# Reading an antibody–toxin interface through its mutations

The target is a toxin from Hymenobacteraceae, possibly a single domain of it: MPTLKEVEAFLEALHLKLAFQEVHFIYRPEYISAYAELYTWGYPPNELTKIIKELTPENYSEGPIEDTQNIPSKGQLWIFGKKIGPKYKTNSKKKVEYYIKVQIGYENDKIICISFHPSKFAMKYPNLV

The starting antibody Fv, with each chain numbered sequentially and its residues prefixed H: or L: (the target's have no prefix): VH: QVQLQQSGPEVVKPGASVKMSCKASGYTFTDYHMHWVRQKPGQGLDWIGYINPDNGNTDYDEKFKGKATLTSDTSTSTAYMELSSLRSEDTAVYYCARVLEEGAARGAFDYWGQGTLVTVSS VL: DIVMTQSPDSLAVSLGERVTMNCKSSQSSNQELLLFKLLAWYQQKPGQSPKLLIYWGSKRASGVPDRFSGSGSGTDFTLTISSVQAEDVAVYYCQQFFDRITFGGGTKLEIK

Computed backbone of the complex, before any changes:
């Protein structure tokens, strides 16, 4: 499990790179409805990018994990959680815990958001004590 | 039983303004954006704009900026549209319609009003 | 602005026939699955308000018969009526809500 400083270092690297590139979102068929809902809530890709920029160590949940979907791995996977609700509703009590999986590529420094969807389980937040 | 009840037809002369209403019932008015759509005689549907009753924010299709003004009154659960500087080509049926998804600014419209006919004749 | 182009402008069919009508988006997108999800279809019978048929690309609204279905690929979207009934005489509109809102020009369905 990474130290707080290691989580901070990853987030600092992520934020620095986001000044000069966009996040590449992977649209999986089984979760496309979640992206559509976020879109109508006021979170098109550029707004989702702002959410990713606002992640803190308190949002850290899991990783780094090597990307076993690729051989060789293209980068480590970092998993964050955040409650997100409709942007356009001032007093909304409806917030959903989102599972956010991001990667910085080893060779190209490309930022990829592999997952951005409602979590199917309660997430752990090691740095929220 | 969601209902959107619109005000009655208007016959006006060129240059006049008209203000029409859309009274919502059967749901929490401030939870859903309200949209307005124009349908000229024998023609299709033109999106005008929306209002968020929760905070009063609006957005308009470019061709209706300066023509249409959207407001709402949360105490009466009523949305309003005012059309100014009316011309004969503004003759149409005007619908209010609710976005299906709570908290969404745009989406499909699951409930529509019955329409308000505005006739502009000289 | 996104233009939604519907075809054909009108068609006339016999009762019980399968009907397809098309809607094409001018929006180019690397996110074609998302574009399809941000699409709806409406039915408007003479003298009535539009009625929602299909939303999220292919989900039937409440009370809509299962003979109505929506599908799509890329920027091309299709409404299908598997067996046309007399009460299906109407104009059908597609609607995109990817960027603001635009409607297609409509397809008029008539019975021979």
């Amino acid at each position: 499990m990474p130290t707080l400083k290691e989580v901070e270092a990853f987030l600092e690297a992520l934020h620095l790179k986001l000044a000069f590139q966009e996040v590449h979102f992977i649209y999986r068929p089984e979760y496309i409805s979640a992206y559509a809902e976020l879109y109508t809530w006021g979170y098109p890709p550029n707004e989702l990018t702002k959410i990713i920029k606002e992640l803190t160590p308190e949002n850290y949940s899991e990783g780094p994990i090597e990307d076993t979907q690729n051989i060789p791995s293209k980068g480590q996977l970092w998993i964050f959680g955040k409650k997100i609700g409709p942007k356009y509703k001032t007093n909304s009590k409806k917030k959903v815990e989102y599972y956010i999986k991001v990667q910085i590529g080893y060779e190209n420094d490309k930022i990829i958001c592999i997952s951005f969807h409602p979590s199917k389980f309660a997430m752990k937040y090691p740095n929220l004590v | 039983q969601v209902q959107l009840q619109q005000s009655g037809p208007e016959v006006v002369k060129p240059g006049a303004s008209v203000k029409m209403s859309c009274k919502a019932s059967g749901y929490t008015f401030t939870d859903y954006h309200m949209h307005w759509v124009r349908q000229k005689p024998g023609q299709g549907l033109d999106w005008i704009g929306y209002i968020n009753p929760d905070n009063g924010n609006t957005d308009y299709d470019e061709k209706f900026k300066g023509k249409a003004t959207l407001t709402s009154d949360t105490s009466t659960s009523t949305a309003y549209m005012e059309l100014s500087s009316l011309r004969s080509e503004d003759t149409a049926v005007y619908y209010c319609a609710r976005v299906l998804e709570e908290g969404a600014a745009r989406g499909a419209f699951d409930y529509w009003g019955q329409g308000t006919l505005v006739t502009v004749s000289s | 602005d996104i233009v939604m182009t519907q075809s054909p402008d009108s068609l006339a069919v016999s009762l019980g026939e399968r009907v397809t009508m098309n809607c094409k988006s001018s929006q180019s997108s690397n996110q074609e699955l998302l574009l399809f999800k941000l699409l709806a279809w409406y039915q408007q019978k003479p003298g009535q308000s539009p009625k929602l048929l299909i939303y999220w690309g292919s989900k039937r609204a409440s009370g809509v018969p299962d003979r109505f279905s929506g599908s799509g690929s890329g920027t091309d979207f299709t409404l299908t009526i598997s067996s046309v009934q007399a009460e299906d005489v109407a104009v059908y509109y597609c609607q995109q809500f990817f960027d603001r809102i635009t409607f297609g020009g409509g397809t008029k369905l008539e019975i021979k």

Every structure and binding outcome here is a computer prediction rather than a measurement.

## 1. L:K37F and L:D99N

L:K37 rests against I32, while L:D99 has no stable partner. True or false: the L:K37F, L:D99N mutant is predicted to bind less tightly than the starting sequence?

True, and the start remains our parent sequence. The phenylalanine still meets I32 and the asparagine grazes Y39, but L:L34 loses contact with Y39. That loss may matter, though we cannot blame either mutation alone.

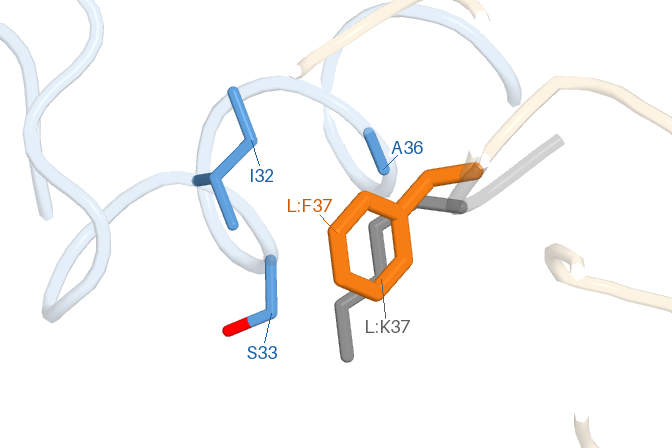
L:K37F beside I32, S33 and A36, with the old side chain gray, the new one orange and target residues blue. The close-ups each come from a single predicted structure, whose polar contacts are dashed; the text counts only contacts that most of the models share.

## 2. H:E101Y and H:R106N

H:E101 sits near E37, another negative charge, and H:R106 brushes Y39 and T40. Which way does predicted binding move with H:E101Y and H:R106N?

Downward, so both are dropped. The new residues only skim T40, and the backbone hydrogen bond between H:A105 and T40 disappears. Losing it plausibly outweighs any relief from charge repulsion.

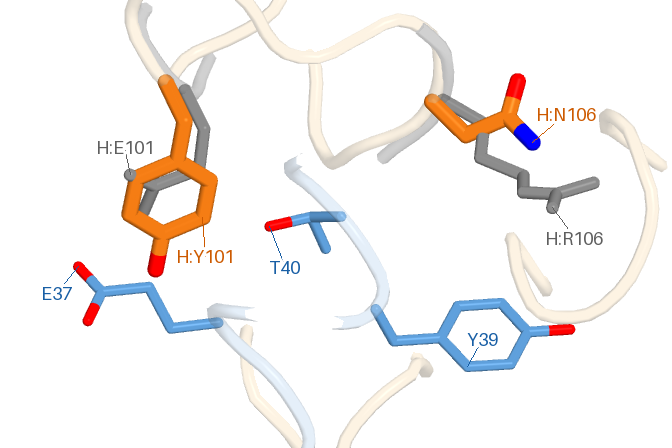
H:E101Y and H:R106N with E37, Y39 and T40.

## 3. H:R106V

Take that same CDR-H3 arginine, at the fringe of Y39 and T40. How, does H:R106V change binding?

It leaves predicted binding about as is, and the parent sequence stands. Valine touches T40 only lightly, suggesting that arginine's length and charge add little here.

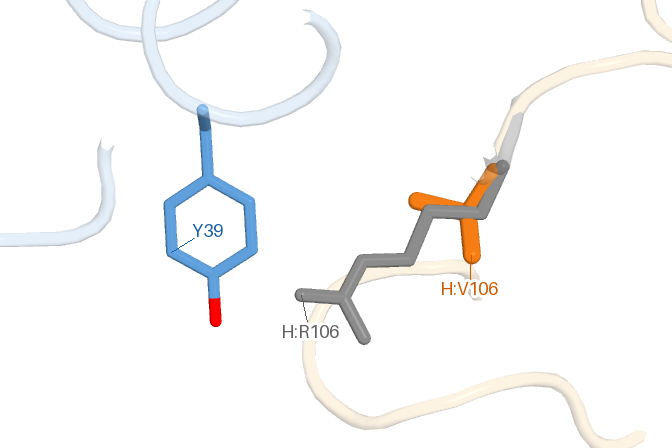
H:R106V beside Y39.

## 4. H:N55L and H:R106V

In CDR-H2, H:N55 makes no lasting contact; H:R106 still brushes Y39 and T40. Does binding survive H:N55L with H:R106V intact?

Yes, and it is predicted to improve, making this mutant the parent sequence. Leucine settles against Y88 and T90, although H:H33 and H:A105 let go of Y88, and valine skims T40. Since H:R106V alone is neutral, leucine's added hydrophobic contact probably supplies the gain.

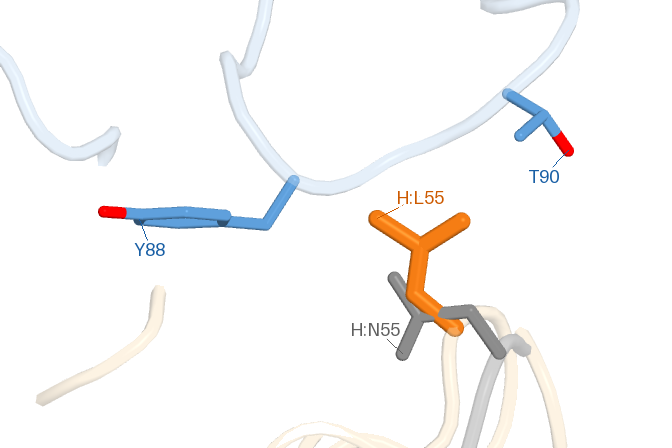
H:N55L beside Y88 and T90.

## 5. H:L55E and H:A105L

H:L55 lies against Y88 and T90, and H:A105 bonds to T40, backbone to backbone. Suppose we claim that the H:L55E, H:A105L mutant and the parent sequence bind about equally. True or false?

True, by prediction, and neither mutation is kept. Glutamate retains only Y88, and H:D54 loses its packing and side-chain hydrogen bond with T90. Meanwhile, H:L105 keeps the backbone bond and reaches Y88, so gains and losses may cancel.

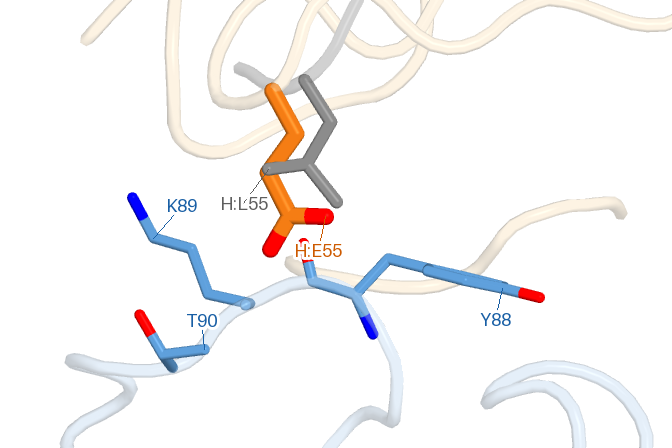
H:L55E with Y88, K89 and T90.

## 6. H:N52Y

H:N52 hydrogen-bonds to the backbone of Y88. True or false: the H:N52Y mutant is expected to bind less tightly than the parent sequence?

True, so asparagine stays. Tyrosine leans on Y88 and K89 but forfeits that bond. H:D54 also loses its bond to the T90 backbone, and H:D31 its packing against K89. The ring apparently disrupts a closely fitted polar network.

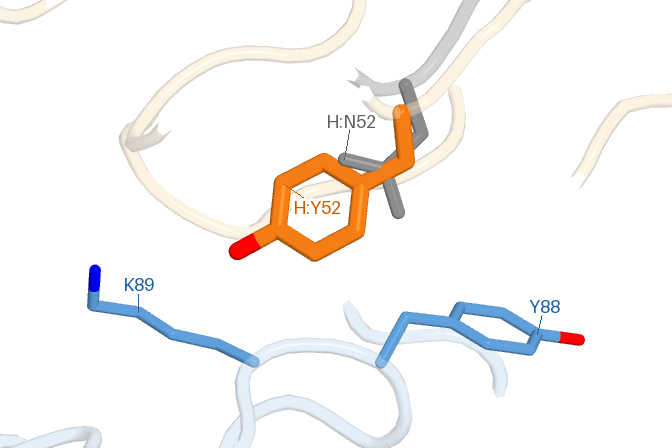
H:N52Y beside Y88 and K89.

## 7. H:D54E and H:E102K

H:D54 nestles against T90, hydrogen-bonding to its backbone and side chain, while H:E102 grazes W41, P86, K89 and K94. Where does computed binding go with H:D54E and H:E102K?

Sharply downward, and both are discarded. H:E54 forms a salt bridge with K89 but abandons T90, and H:K102 merely brushes W41. Glutamate may be too long for the T90 bonds, and the target's lysines may repel the new one; this mutant cannot separate the effects.

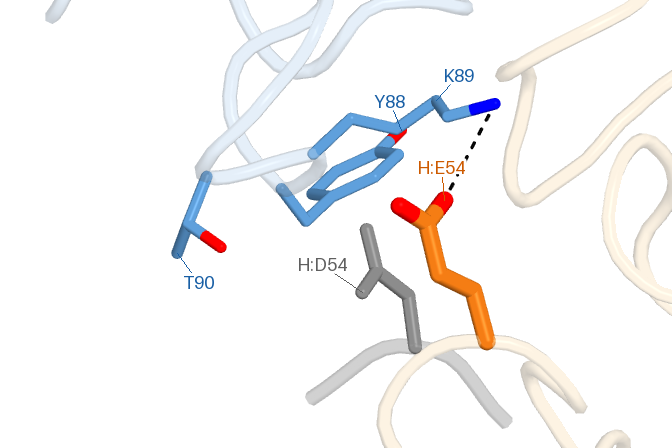
H:D54E with Y88, K89 and T90.

## 8. H:N52F and L:L34I

H:N52 holds the Y88 backbone, and L:L34 lies along the helix at I32, Y35, A36 and Y39. Briefly, what do H:N52F and L:L34I do to binding?

They are predicted to erode it, so the parent sequence stands. Isoleucine misses A36. Phenylalanine meets Y88 and K89 without the backbone bond, and H:D54 loses its hydrogen bonds to T90. The resemblance to H:N52Y implicates the ring, though L:L34I may contribute.

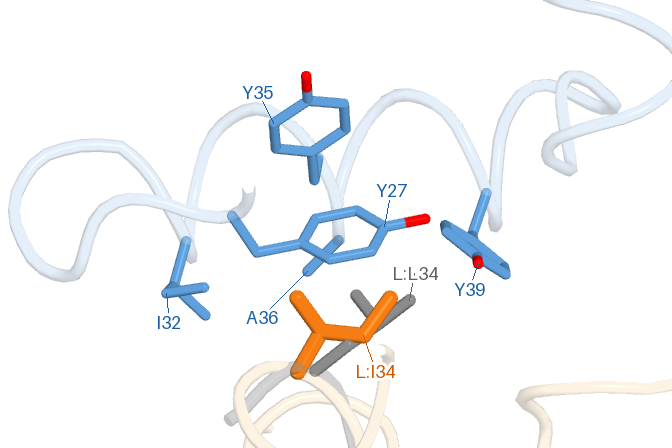
L:L34I among Y27, I32, Y35, A36 and Y39.

## 9. H:A105V

In CDR-H3, H:A105 offers just its backbone bond to T40. Does binding come through H:A105V intact?

Yes, and modelled binding improves, so valine joins the parent sequence. It preserves the bond and adds contact with Y88, although H:D54 no longer packs against T90. A modestly larger hydrophobic side chain seems to fill space that alanine leaves open.

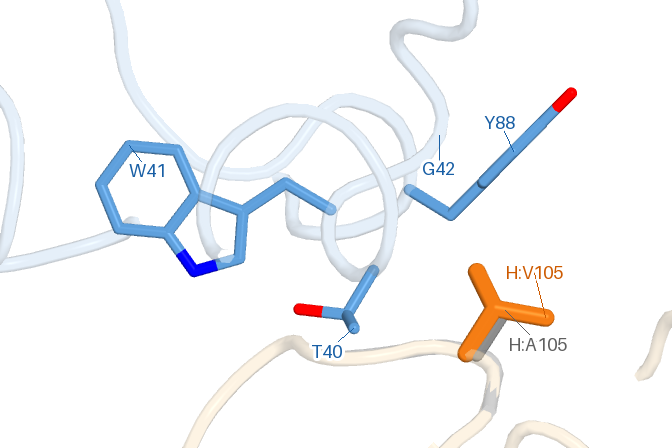
H:A105V with T40, W41, G42 and Y88.

## 10. H:A108D

H:A108 has no persistent contact with the target. Is it true, then, that the H:A108D mutant and the parent sequence bind about equally?

No, the mutant is predicted to bind worse and is set aside. Aspartate finds no partner either, yet the H:D54 salt bridge to K89 vanishes, as do the contacts of H:V106 with T40 and L:K37 with A36. Direct contact cannot explain this; perhaps the charge shifts CDR-H3.

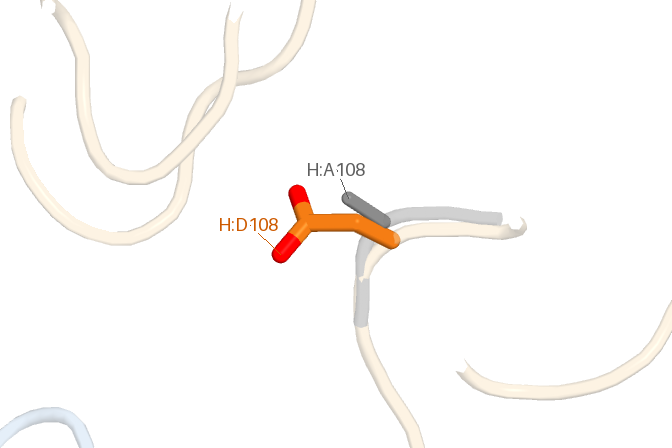
H:A108D, with no target residue near enough to draw.

## 11. H:V105F and H:V106F

H:V105 bonds to the T40 backbone and touches Y88, while H:V106 now rests on T40. True or false: with H:V105F and H:V106F, predicted binding is looser than in the parent sequence?

True, by a wide margin, so the valines stay. H:F105 keeps those contacts and adds K87, and the H:T30 backbone bonds to K89, but H:F106 scarcely reaches T40. The contacts hardly explain so large a drop; adjacent rings may strain the loop.

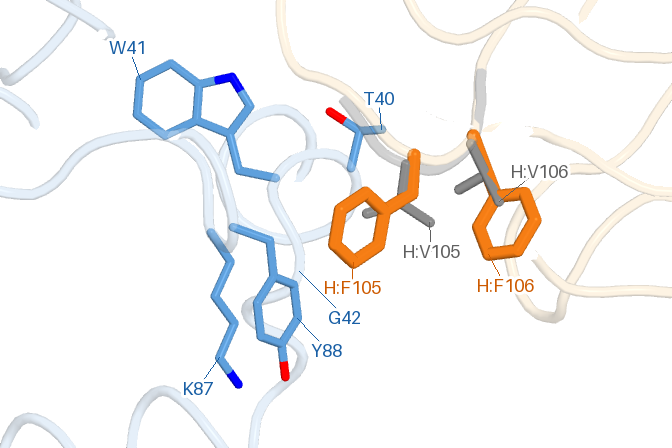
H:V105F and H:V106F with T40, W41, G42, K87 and Y88.

## 12. L:L34E

In CDR-L1, L:L34 covers I32, Y35, A36 and Y39. In which direction does L:L34E move predicted binding?

Nowhere; it stays roughly flat, and leucine is retained. Glutamate makes no stable contact, L:L33 releases P29 and I32, and L:K37 leaves I32. Instead, L:E32 meets Y39, while L:L35 and L:F36 meet Y27. The loop appears to compensate by rearranging.

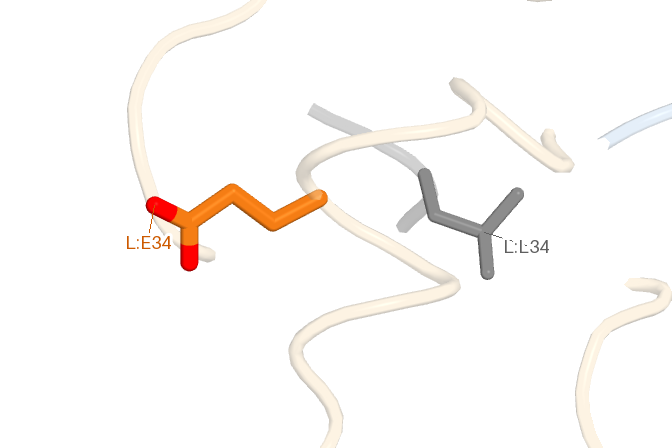
L:L34E, with the old binder overlaid on the new pose and no target residue near enough to draw.

## 13. H:E102Y

H:E102 now lies against K94. How would you sum up the effect of H:E102Y?

It boosts predicted binding and is carried forward. Tyrosine packs against P86, K89, K93 and K94 and hydrogen-bonds to the K93 backbone, while its own backbone bonds to W41. H:D31 gains a salt bridge to K93, and H:D54 packs against T90 again. Proline and the lysines' hydrocarbon stems probably make a good seat for the ring.

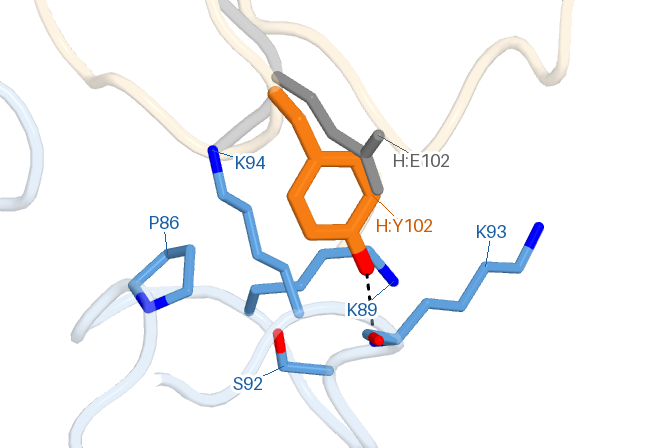
H:E102Y among P86, K89, S92, K93 and K94.

## 14. H:A104G

H:A104 sits against T40. Does binding survive H:A104G intact?

Yes, essentially intact in the prediction, and the parent sequence stands. Glycine only grazes T40 and W41, and H:V106 loses its packing on T40, suggesting that these small contacts are dispensable.

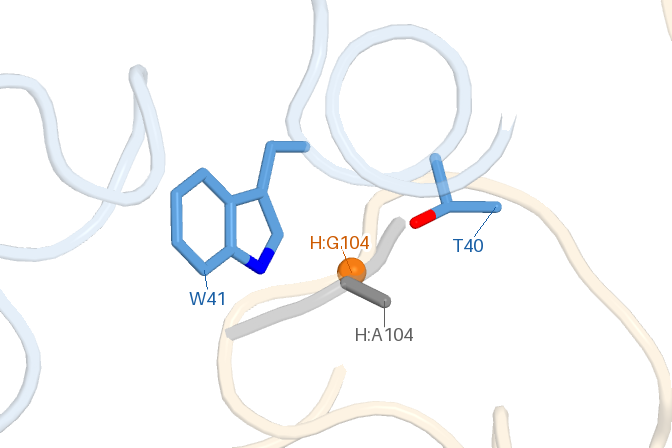
H:A104G beside T40 and W41.

## What does this target want?

The best design carries H:N55L, H:E102Y, H:A105V and H:R106V, has a confidently modelled interface, and is predicted to bind far better than the start: VH: QVQLQQSGPEVVKPGASVKMSCKASGYTFTDYHMHWVRQKPGQGLDWIGYINPDLGNTDYDEKFKGKATLTSDTSTSTAYMELSSLRSEDTAVYYCARVLEYGAVVGAFDYWGQGTLVTVSS VL: DIVMTQSPDSLAVSLGERVTMNCKSSQSSNQELLLFKLLAWYQQKPGQSPKLLIYWGSKRASGVPDRFSGSGSGTDFTLTISSVQAEDVAVYYCQQFFDRITFGGGTKLEIK

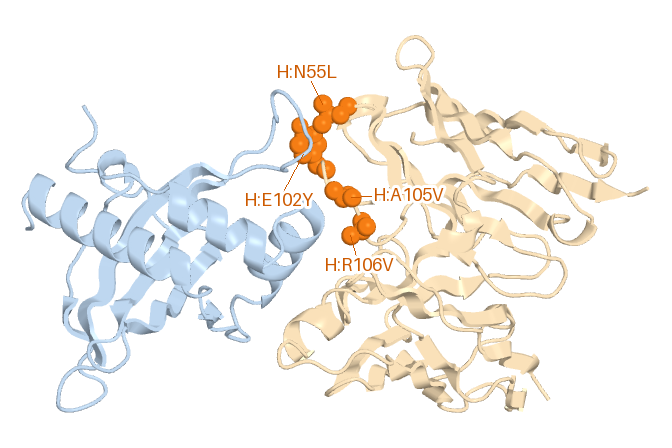
The final complex, with the target pale blue, the binder pale orange and side chains that differ from the start as orange spheres.

Along the target's P86–K94 loop, the predictions favor short hydrogen-bonding side chains at H:52 and H:54, leucine at H:55, tyrosine at H:102, and compact valine at H:105 with its backbone bond to T40 preserved. Acidic H:D31 complements K89 and K93.

On the I32–T40 helix, L:L38, L:W56, L:F97 and L:F98 supply hydrophobic contacts, though none is varied here. L:34, H:104 and H:106 each tolerate some change.

The predictions disfavor rings at H:52 and aspartate at H:108. With blame less certain, they also disfavor paired phenylalanines at H:105 and H:106, H:D54E with H:E102K, H:E101Y with H:R106N, and L:K37F with L:D99N. Overall, they favor added packing that leaves the hydrogen bonds to the target's backbone in place.